Substitutions in a minibinder against a phenylacetic acid degradation protein

The target is a bacterial phenylacetic acid degradation protein, or possibly one domain of it. Its site combines the N-terminal helix with the end of a later helix and the loop that follows.

Target sequence: MKLEEQIDQALATLLPGHLGIRIEKASPEEVVGSLIVEERLCTYGGILHGGSVMALADTLGGVGAFLNLPPDRRTSTVESKTNFVRAAKIGTKVTATSRLMNKGRTLTLWQTEVRDAEGNLLALVSQTQMVVPA

Starting binder, 66 residues: SLSPQEILLRAKVLIFQAGGYAPKGNEESERKFREALELLEEKFPGDEEAERVRRFILSMLEKMHQ

This is the structural model for those sequences.
């Protein structure tokens, strides 16, 4: 079983799984995930909810930070800032790519680009994950 | 065959599935910890990080049996 499939299984009964988030690539340096814009993920007008975008990005930065942790630590989101650039409509596959921008002893910084199937930027996310005691 | 890094990452996900630092005292959690331990021992002997992860697993299994 691939690492990405294993992570999907680990998240299946948690919020990312309930939102249909799929991990397509996972490494300590880069995490790629996707979702299909279904009505339940939308706000008015069949537009992907900003909260769904934020949940996708938070999941990827969280997975990335987790893959960088010692086993006796956990990670927690301290701050996440999203700039929403373009709407995504029902039926669209939305793909997010989260890249490690900086790794310190206490913090990891992730930048996530969220794009539609045509490559248009939907959102840009900066996210700080903090290494905390178990 | 998987690289040493890939083996280590898979073990970390198994540890997460077992409950990590706060394991449940059930058979599923114990099985996941033991699966991670076996993966590290069979595929990844002698590596320092793998030994750190292995010691963590053993400490969690010990706590579960108290």
């Amino acid at each position: 079983m691939k690492l990405e499939e294993q992570i999907d299984q680990a998240l299946a009964t948690l919020l990312p799984g309930h939102l249909g988030i799929r991990i397509e690539k996972a490494s300590p340096e880069e995490v790629v995930g996707s979702l299909i814009v279904e009505e339940r993920l939308c706000t008015y007008g069949g537009i992907l909810h900003g909260g769904s975008v934020m949940a996708l990005a938070d999941t990827l930065g969280g997975v990335g930070a987790f893959l960088n942790l010692p086993p006796d630590r956990r990670t927690s989101t301290v701050e996440s800032k999203t700039n929403f650039v373009r709407a995504a409509k029902i039926g669209t596959k939305v793909t997010a790519t989260s890249r490690l921008m900086n790794k310190g002893r206490t913090l990891t910084l992730w930048q996530t680009e969220v794009r539609d199937a045509e490559g248009n930027l939907l959102a840009l996310v900066s996210q700080t994950q903090m290494v905390v005691p178990a | 065959s998987l690289s040493p890094q890939e083996i280590l990452l898979r073990a970390k996900v198994l540890i997460f599935q077992a409950g990590g630092y706060a394991p449940k005292g059930n058979e599923e959690s114990e099985r996941k910890f033991r699966e991670a331990l076996e993966l590290l021992e069979e595929k990844f002997p002698g590596d320092e990080e793998a030994e750190r992860v292995r010691r963590f697993i053993l400490s969690m299994l010990e706590k579960m049996h108290q």

The binder lays its first helix against target L3, Q6, I7, A10, F66 and L67, and its third helix against the loop carrying target P71 and D72. Every structure and binding verdict here comes from a prediction, not a measurement. Each candidate is built on the baseline, the best design so far, and compared with it. Substitutions always refer to the binder, and target residues are marked as such.

The first candidate is R10T+V13W+F16W+F56N. Binder R10 hydrogen-bonds to the backbone of target M1, V13 rests on target Q6 and I7, F16 on target A10 and F66, and F56 on target P71 and D72. In this model, the combination appears to leave the binder far worse at binding. No reliable pose emerges. The tryptophans may crowd the face of the first helix, but no substitution can be singled out.

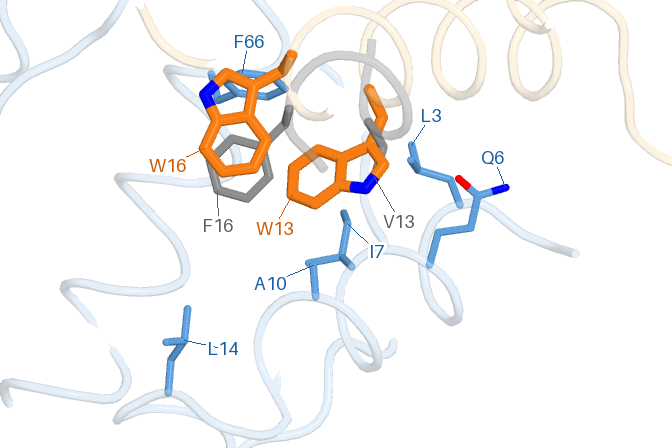
V13W and F16W beside target Q6, I7, A10 and F66, with old side chains gray, new ones orange and target residues blue. These views use one predicted model apiece and draw its polar contacts as dashes; only those that persist from model to model count as bonds in the text.

Next is R10H+G20V. Besides reaching target M1, R10 lies against target K2 and Q6, while G20 has no lasting contact. The computed call is that binding is up, and this becomes the baseline. H10 gives up target M1 but adds packing on target L3 and a further hydrogen bond to target Q6. V20 grazes target A10, T13 and L14. Binder F16 now also reaches target L11 and L14, while binder Y21 loses target R74 and A134. The helix may be seated more snugly, though either substitution could be responsible.

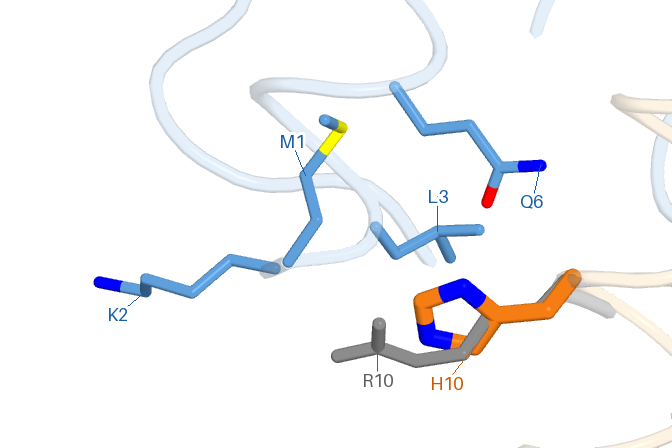
R10H beside target M1, K2, L3 and Q6.

F16M+E48P alters F16, now nestled among target A10, L11, L14 and F66, and E48, which sits in the third helix without a steady contact. Predicted binding trails that of the baseline. M16 keeps target A10 and F66 but loses both leucines, and binder V13 picks up target L3. Methionine may fill this hydrophobic patch less well than a ring, and proline may also disturb its helix.

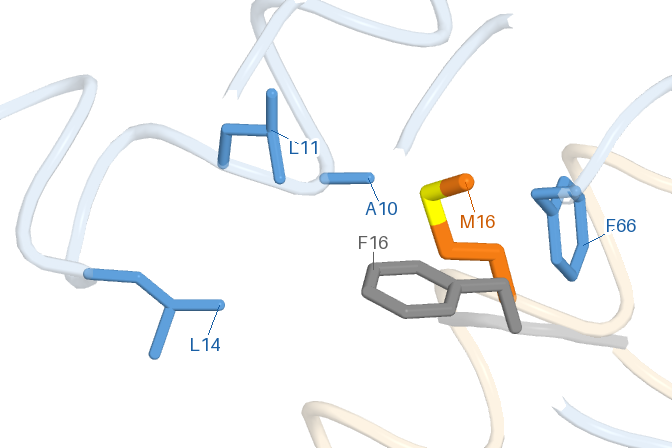
F16M among target A10, L11, L14 and F66.

L9E+I57V changes L9, which sits against target L3, P28 and L67, and I57, which makes no regular contact. For this variant, the modelled interface binds far worse. E9 retains only target L3, and V57 stays off the target. The likely cost is putting a carboxylate in a nonpolar patch, where little repays it for shedding water.

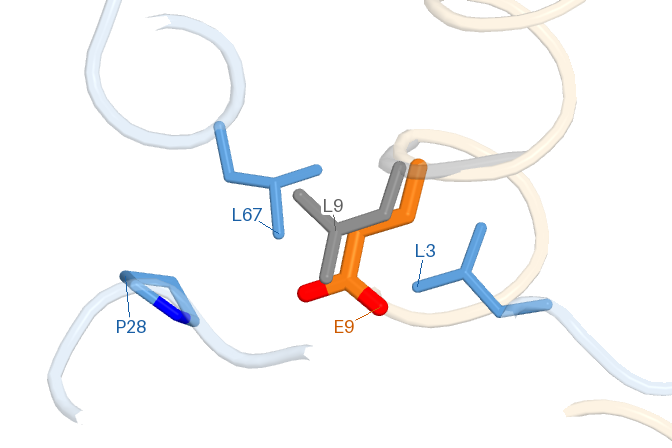
L9E with target L3, P28 and L67.

In K12R+L14A+F16I+Q17F, F16 is replaced along with its neighbors. K12 lies on target F66 and hydrogen-bonds to the backbone of target L69, binder L14 brushes target Q6, and Q17 rests on target A10. The prediction is a probable large impairment. The model cannot place the binder with confidence. Losing the ring at 16 and reshaping the charged group at 12 are both plausible causes.

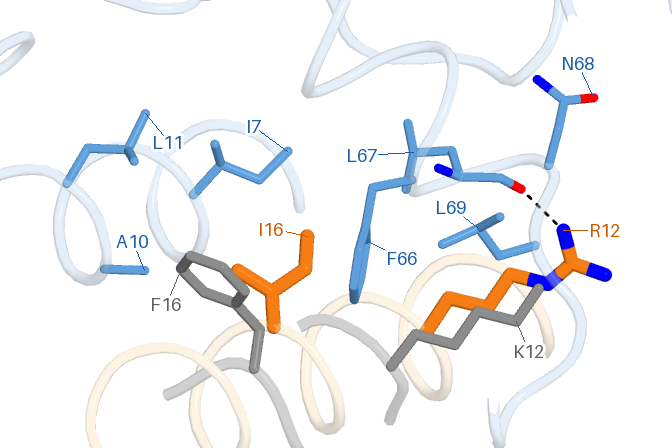
K12R and F16I near target A10, L11, F66 and L69.

K12R+L14I+V20A+K24S again replaces the lysine that reaches target F66 and L69. Binder L14, V20 and K24 have only glancing contacts, K24 with target T13. These substitutions appear, in the model, to leave the binder far worse at binding. The pose is again uncertain. K12R is shared with the previous candidate, so arginine may fit poorly against the target backbone, but both candidates also change position 14.

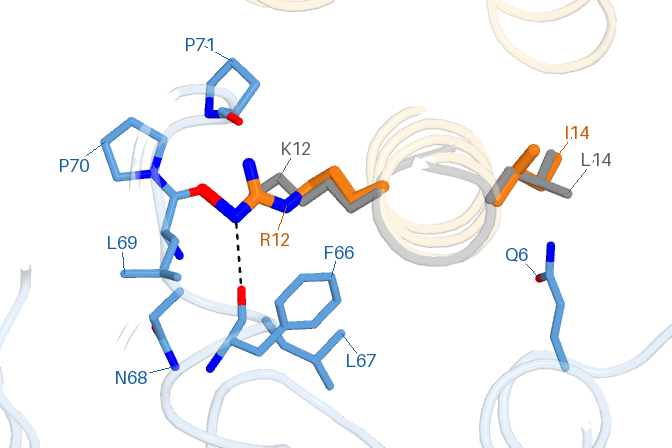
K12R and L14I with target Q6, F66, L67 and L69.

L14I+I15M swaps residues at the rim, where binder L14 skims target Q6 and I15 skims target P71. The computed call is that binding is sharply down. I14 still skims target Q6, and M15 actually sits more fully on target P71, so the contacts do not explain the loss.

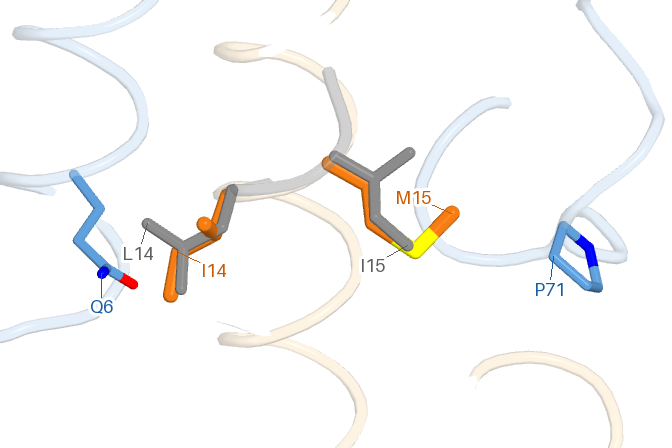
I15M and L14I with target P71 and Q6.

Q5K+L14Y+V53I+F56Y spans both contacting helices. Q5 grazes target P28, binder L14 grazes target Q6, V53 lies on target P71, and F56 covers target P71 and D72. Predicted binding surpasses that of the baseline, and all four substitutions carry forward. Y14 settles against target Q6, and binder Q17 gains a hydrogen bond to that same glutamine. I53 and Y56 keep their predecessors' partners, while K5 loses touch with the target. Fuller packing around target Q6 and P71 could explain the gain, though the credit cannot be divided.

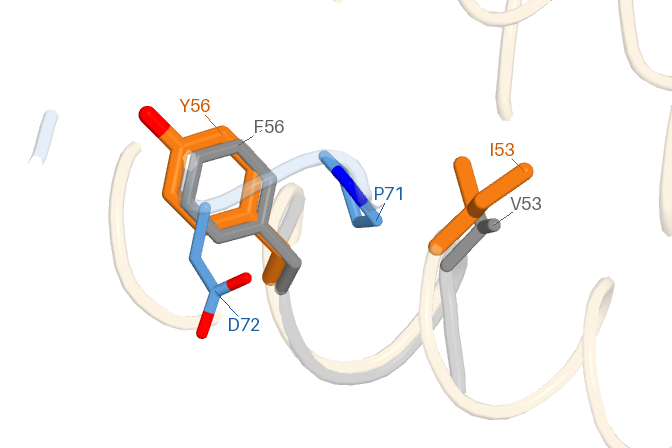
F56Y and V53I against target P71 and D72.

H10F+V13T+Y14W+F16H works along the first helix. H10, V13 and Y14 all meet target Q6, and F16 rests on target A10, L11 and F66. For this variant, the computed interface binds far worse. No dependable pose is found. Phenylalanine cannot make histidine's side-chain hydrogen bonds, and T13 and H16 bring polar atoms to a hydrophobic surface, so several things may contribute.

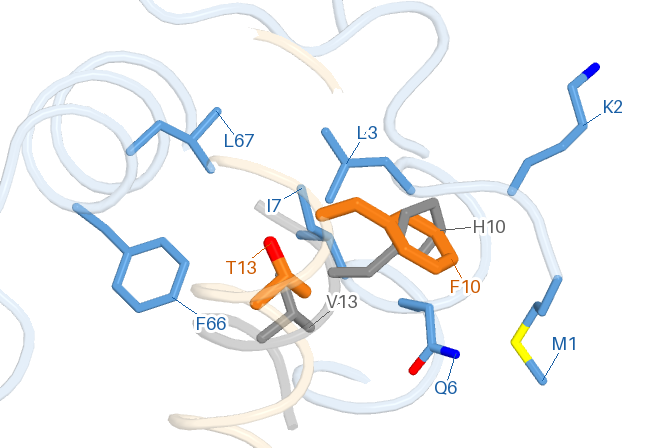
H10F and V13T near target L3, Q6, I7 and F66.

H10R+Y56K restores the starting residue at 10, where H10 lies on target K2 and L3 and hydrogen-bonds to target Q6. It also replaces the ring covering target P71 and D72. The model's verdict is a probable large impairment. The binder has no well-defined placement. Arginine held a pose in the starting design, which casts some suspicion on Y56K: lysine might pair with an aspartate, but offers proline no flat face.

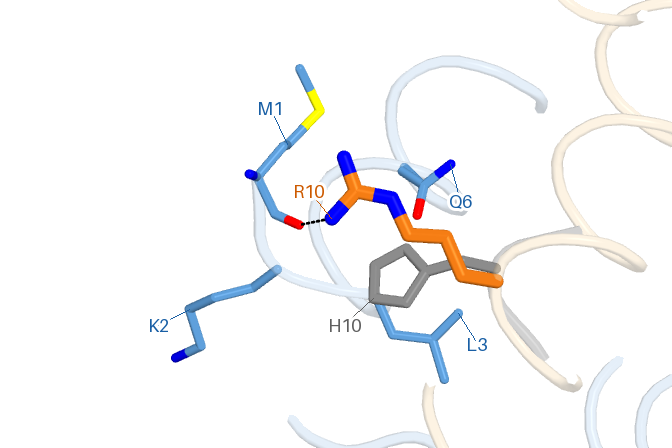
H10R beside target M1, K2, L3 and Q6.

Y14L+Q17H+K24S+Y56N replaces Y14 and Q17, which both engage target Q6, along with K24 near target T13 and Y56 on the target loop. In this model, the set appears to leave the binder far worse at binding. L14 only brushes target Q6, and H17 lies on target Q9 and A10 without the hydrogen bond. N56 hardly reaches the loop, binder R52 loses its salt bridge to target D72, and binder K12 loses a hydrogen bond to the backbone of target L67. Both parts of the interface seem to loosen.

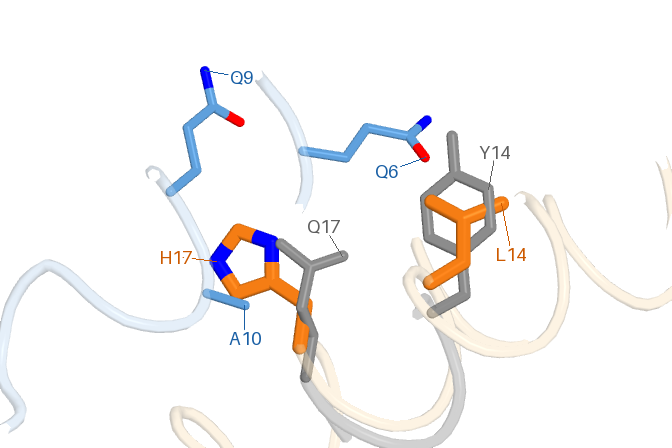
Q17H and Y14L with target Q6, Q9 and A10.

K24A+I53M changes K24, with its faint touch on target T13, and I53, which leans on target P71. The computed call is that binding is down. A24 no longer reaches the target, while M53 still lies on the proline. The contacts say little, although flexible methionine may fit there less firmly than branched valine or isoleucine.

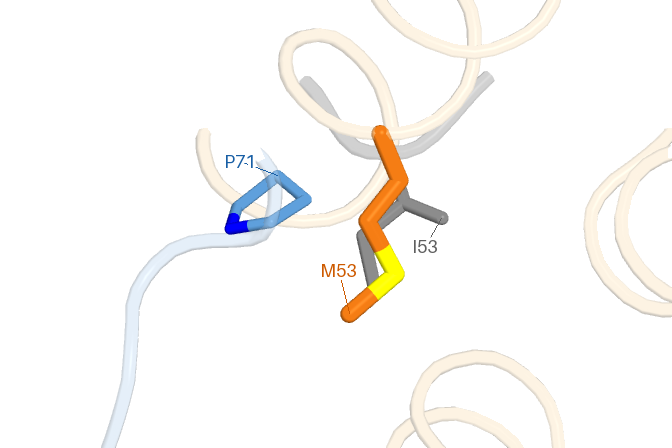
I53M against target P71.

In V20M+R52K, V20 rests on target L14, while R52 lies along target P70 and P71 and forms a salt bridge with target D72. Predicted binding falls far behind that of the baseline. M20 adds target A10, but K52 only grazes target P71. Binder F16 also loses target L11, and Q17 its hydrogen bond to target Q6. The longer methionine may nudge the first helix out of place, though its effect cannot be separated from that of R52K.

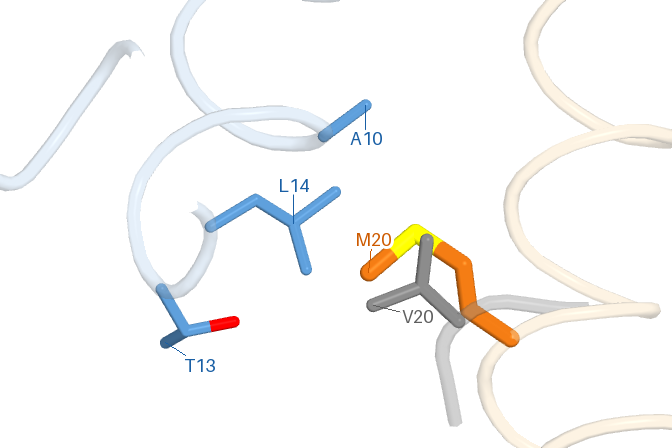
V20M beside target A10, T13 and L14.

K12E+F16Y alters two residues that share target F66. K12 also hydrogen-bonds to the backbone of target L67 and L69, and F16 also touches target A10 and L11. For this variant, the modelled interface binds far worse. No trustworthy pose results. Backbone carbonyls at the end of a helix welcome a positive hydrogen-bond donor, so glutamate is probably a poor match. Tyrosine's hydroxyl may also be hard to bury.

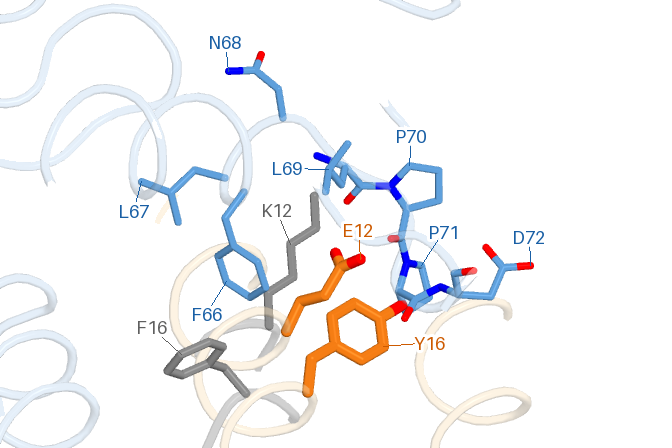
F16Y and K12E, laid onto the earlier design's pose, near target F66, L67 and L69.

K12F+Y14V replaces the same lysine, with its bonds to the target backbone, and the tyrosine lying on target Q6. The prediction is a probable large impairment. The model settles on no clear arrangement. Phenylalanine could in principle pack on target F66, but its side chain cannot donate hydrogen bonds, and valine offers target Q6 much less surface.

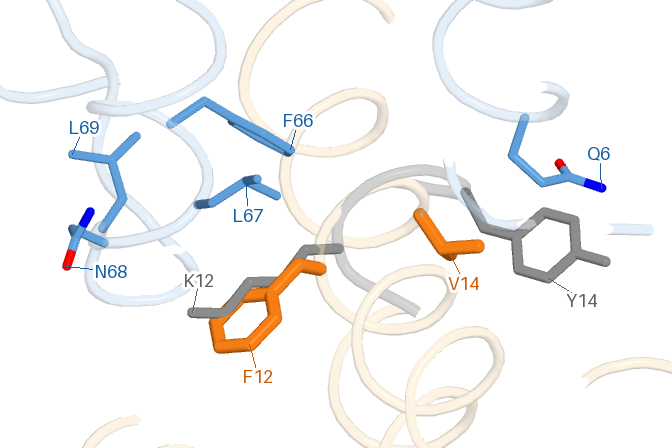
K12F and Y14V with target Q6, F66, L67 and L69.

H10N+I15D changes the histidine beside target K2, L3 and Q6, and the isoleucine that lightly touches target P71. In this model, the pair appears to leave the binder far worse at binding. Its placement is unresolved. Asparagine can hydrogen-bond but has less surface for packing, and aspartate puts a charge near proline. Both are also weak helix formers, which may add to the loss.

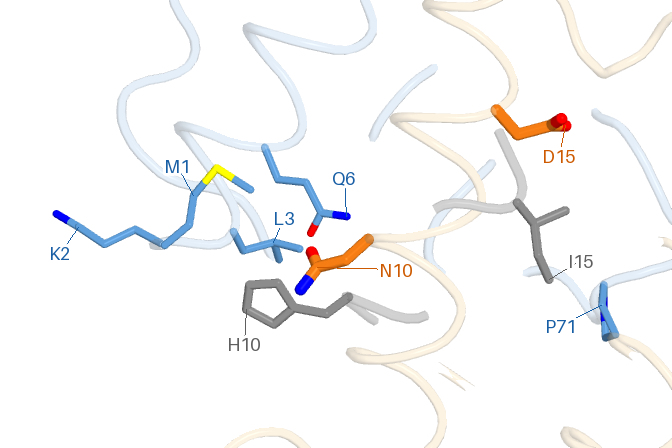
H10N and I15D, laid onto the earlier design's pose, near target K2, L3, Q6 and P71.

L9Y+K24L returns to L9, seated among target L3, P28 and L67, and to K24 at the edge by target T13. The computed call is that binding is down. Y9 keeps the same partners, L24 has no stable contact, and binder R52 slips off target P71. Tyrosine seems to suit this patch better than glutamate, but may be bulkier than is ideal.

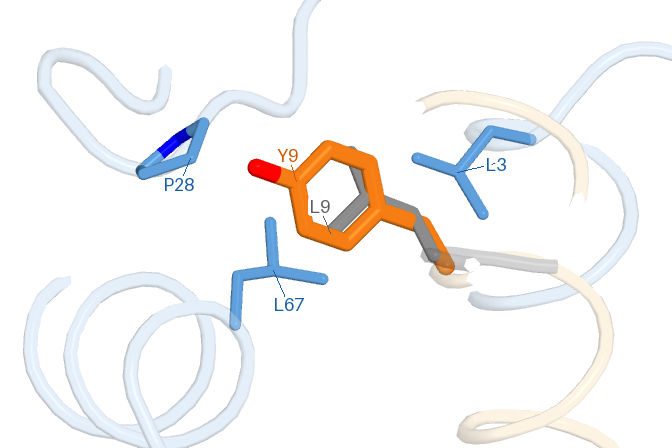
L9Y with target L3, P28 and L67.

I7V+F44L changes binder I7 in the first helix and F44 in a loop, neither in steady contact with the target. Predicted binding surpasses that of the baseline, and the pair is kept. The new residues also stay off the target, and binder R52 loses its packing on the target loop and its salt bridge to target D72. The contacts do not account for the gain, which might come from packing within the binder. The salt bridge appears dispensable in this design.

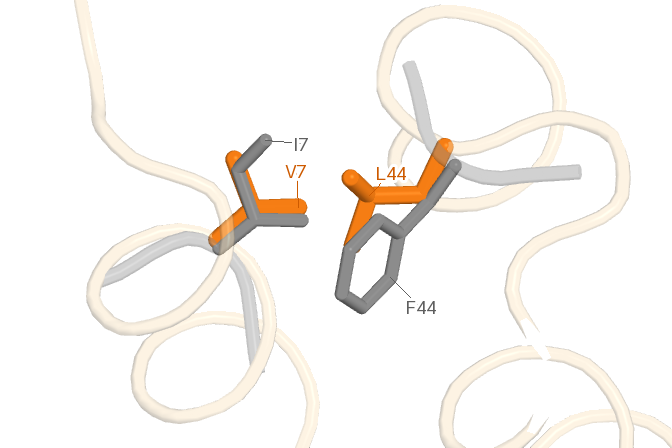
I7V and F44L, with no target residue close enough to be drawn.

F16M+E27P replaces the ring on target A10, L11 and F66, along with E27 in the second helix, which has no steady contact. For this variant, the computed interface binds worse. M16 again loses target L11 and binder V13 again gains target L3, while binder K12 loses target F66. The repeated pattern suggests that methionine underfills the site, though a helix proline accompanies it both times.

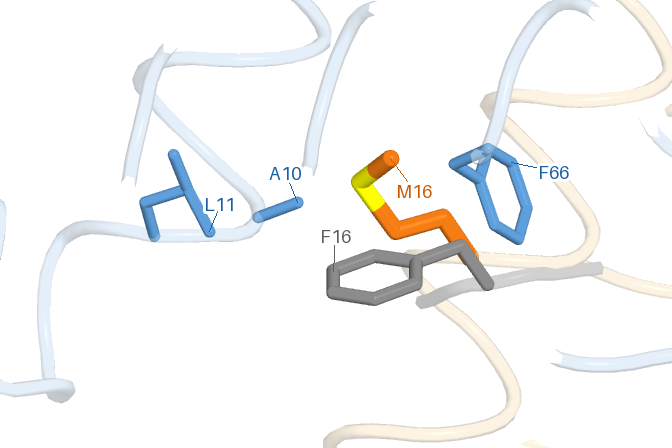
F16M among target A10, L11 and F66.

The best design overall is the one produced by I7V+F44L, carrying Q5K+I7V+R10H+L14Y+G20V+F44L+V53I+F56Y relative to the start. It is predicted to bind far better than the starting binder, with a confidently modelled interface.

Final sequence: SLSPKEVLLHAKVYIFQAGVYAPKGNEESERKFREALELLEEKLPGDEEAERIRRYILSMLEKMHQ

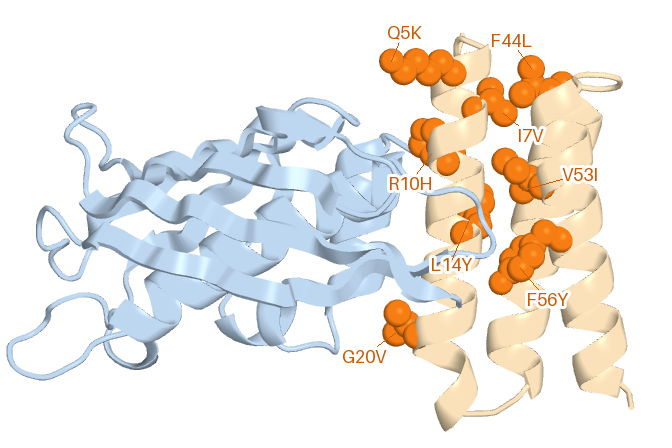
The final complex, with the target pale blue, the binder pale orange and side chains that differ from the start as orange spheres.

The predictions favor a hydrophobic stripe on the binder's first helix: leucine at 9 for target L3, P28 and L67, valine at 13 for target Q6 and I7, phenylalanine at 16 for target A10, L11 and F66, and valine at 20 for target L14. Beside it, they favor H10, Y14 and Q17 surrounding target Q6 with packing and hydrogen bonds, and a lysine at 12 that lies on target F66 and bonds to the backbone of target L67 and L69. On the third helix, they favor a branched hydrophobic residue at 53 and an aromatic ring at 56 over target P71.

They disfavor charged, polar or oversized residues in the stripe, any tested replacement of K12 or F16, and lysine or asparagine at 56. Since every candidate combines substitutions, these are computed preferences for combinations, and each individual assignment remains an inference.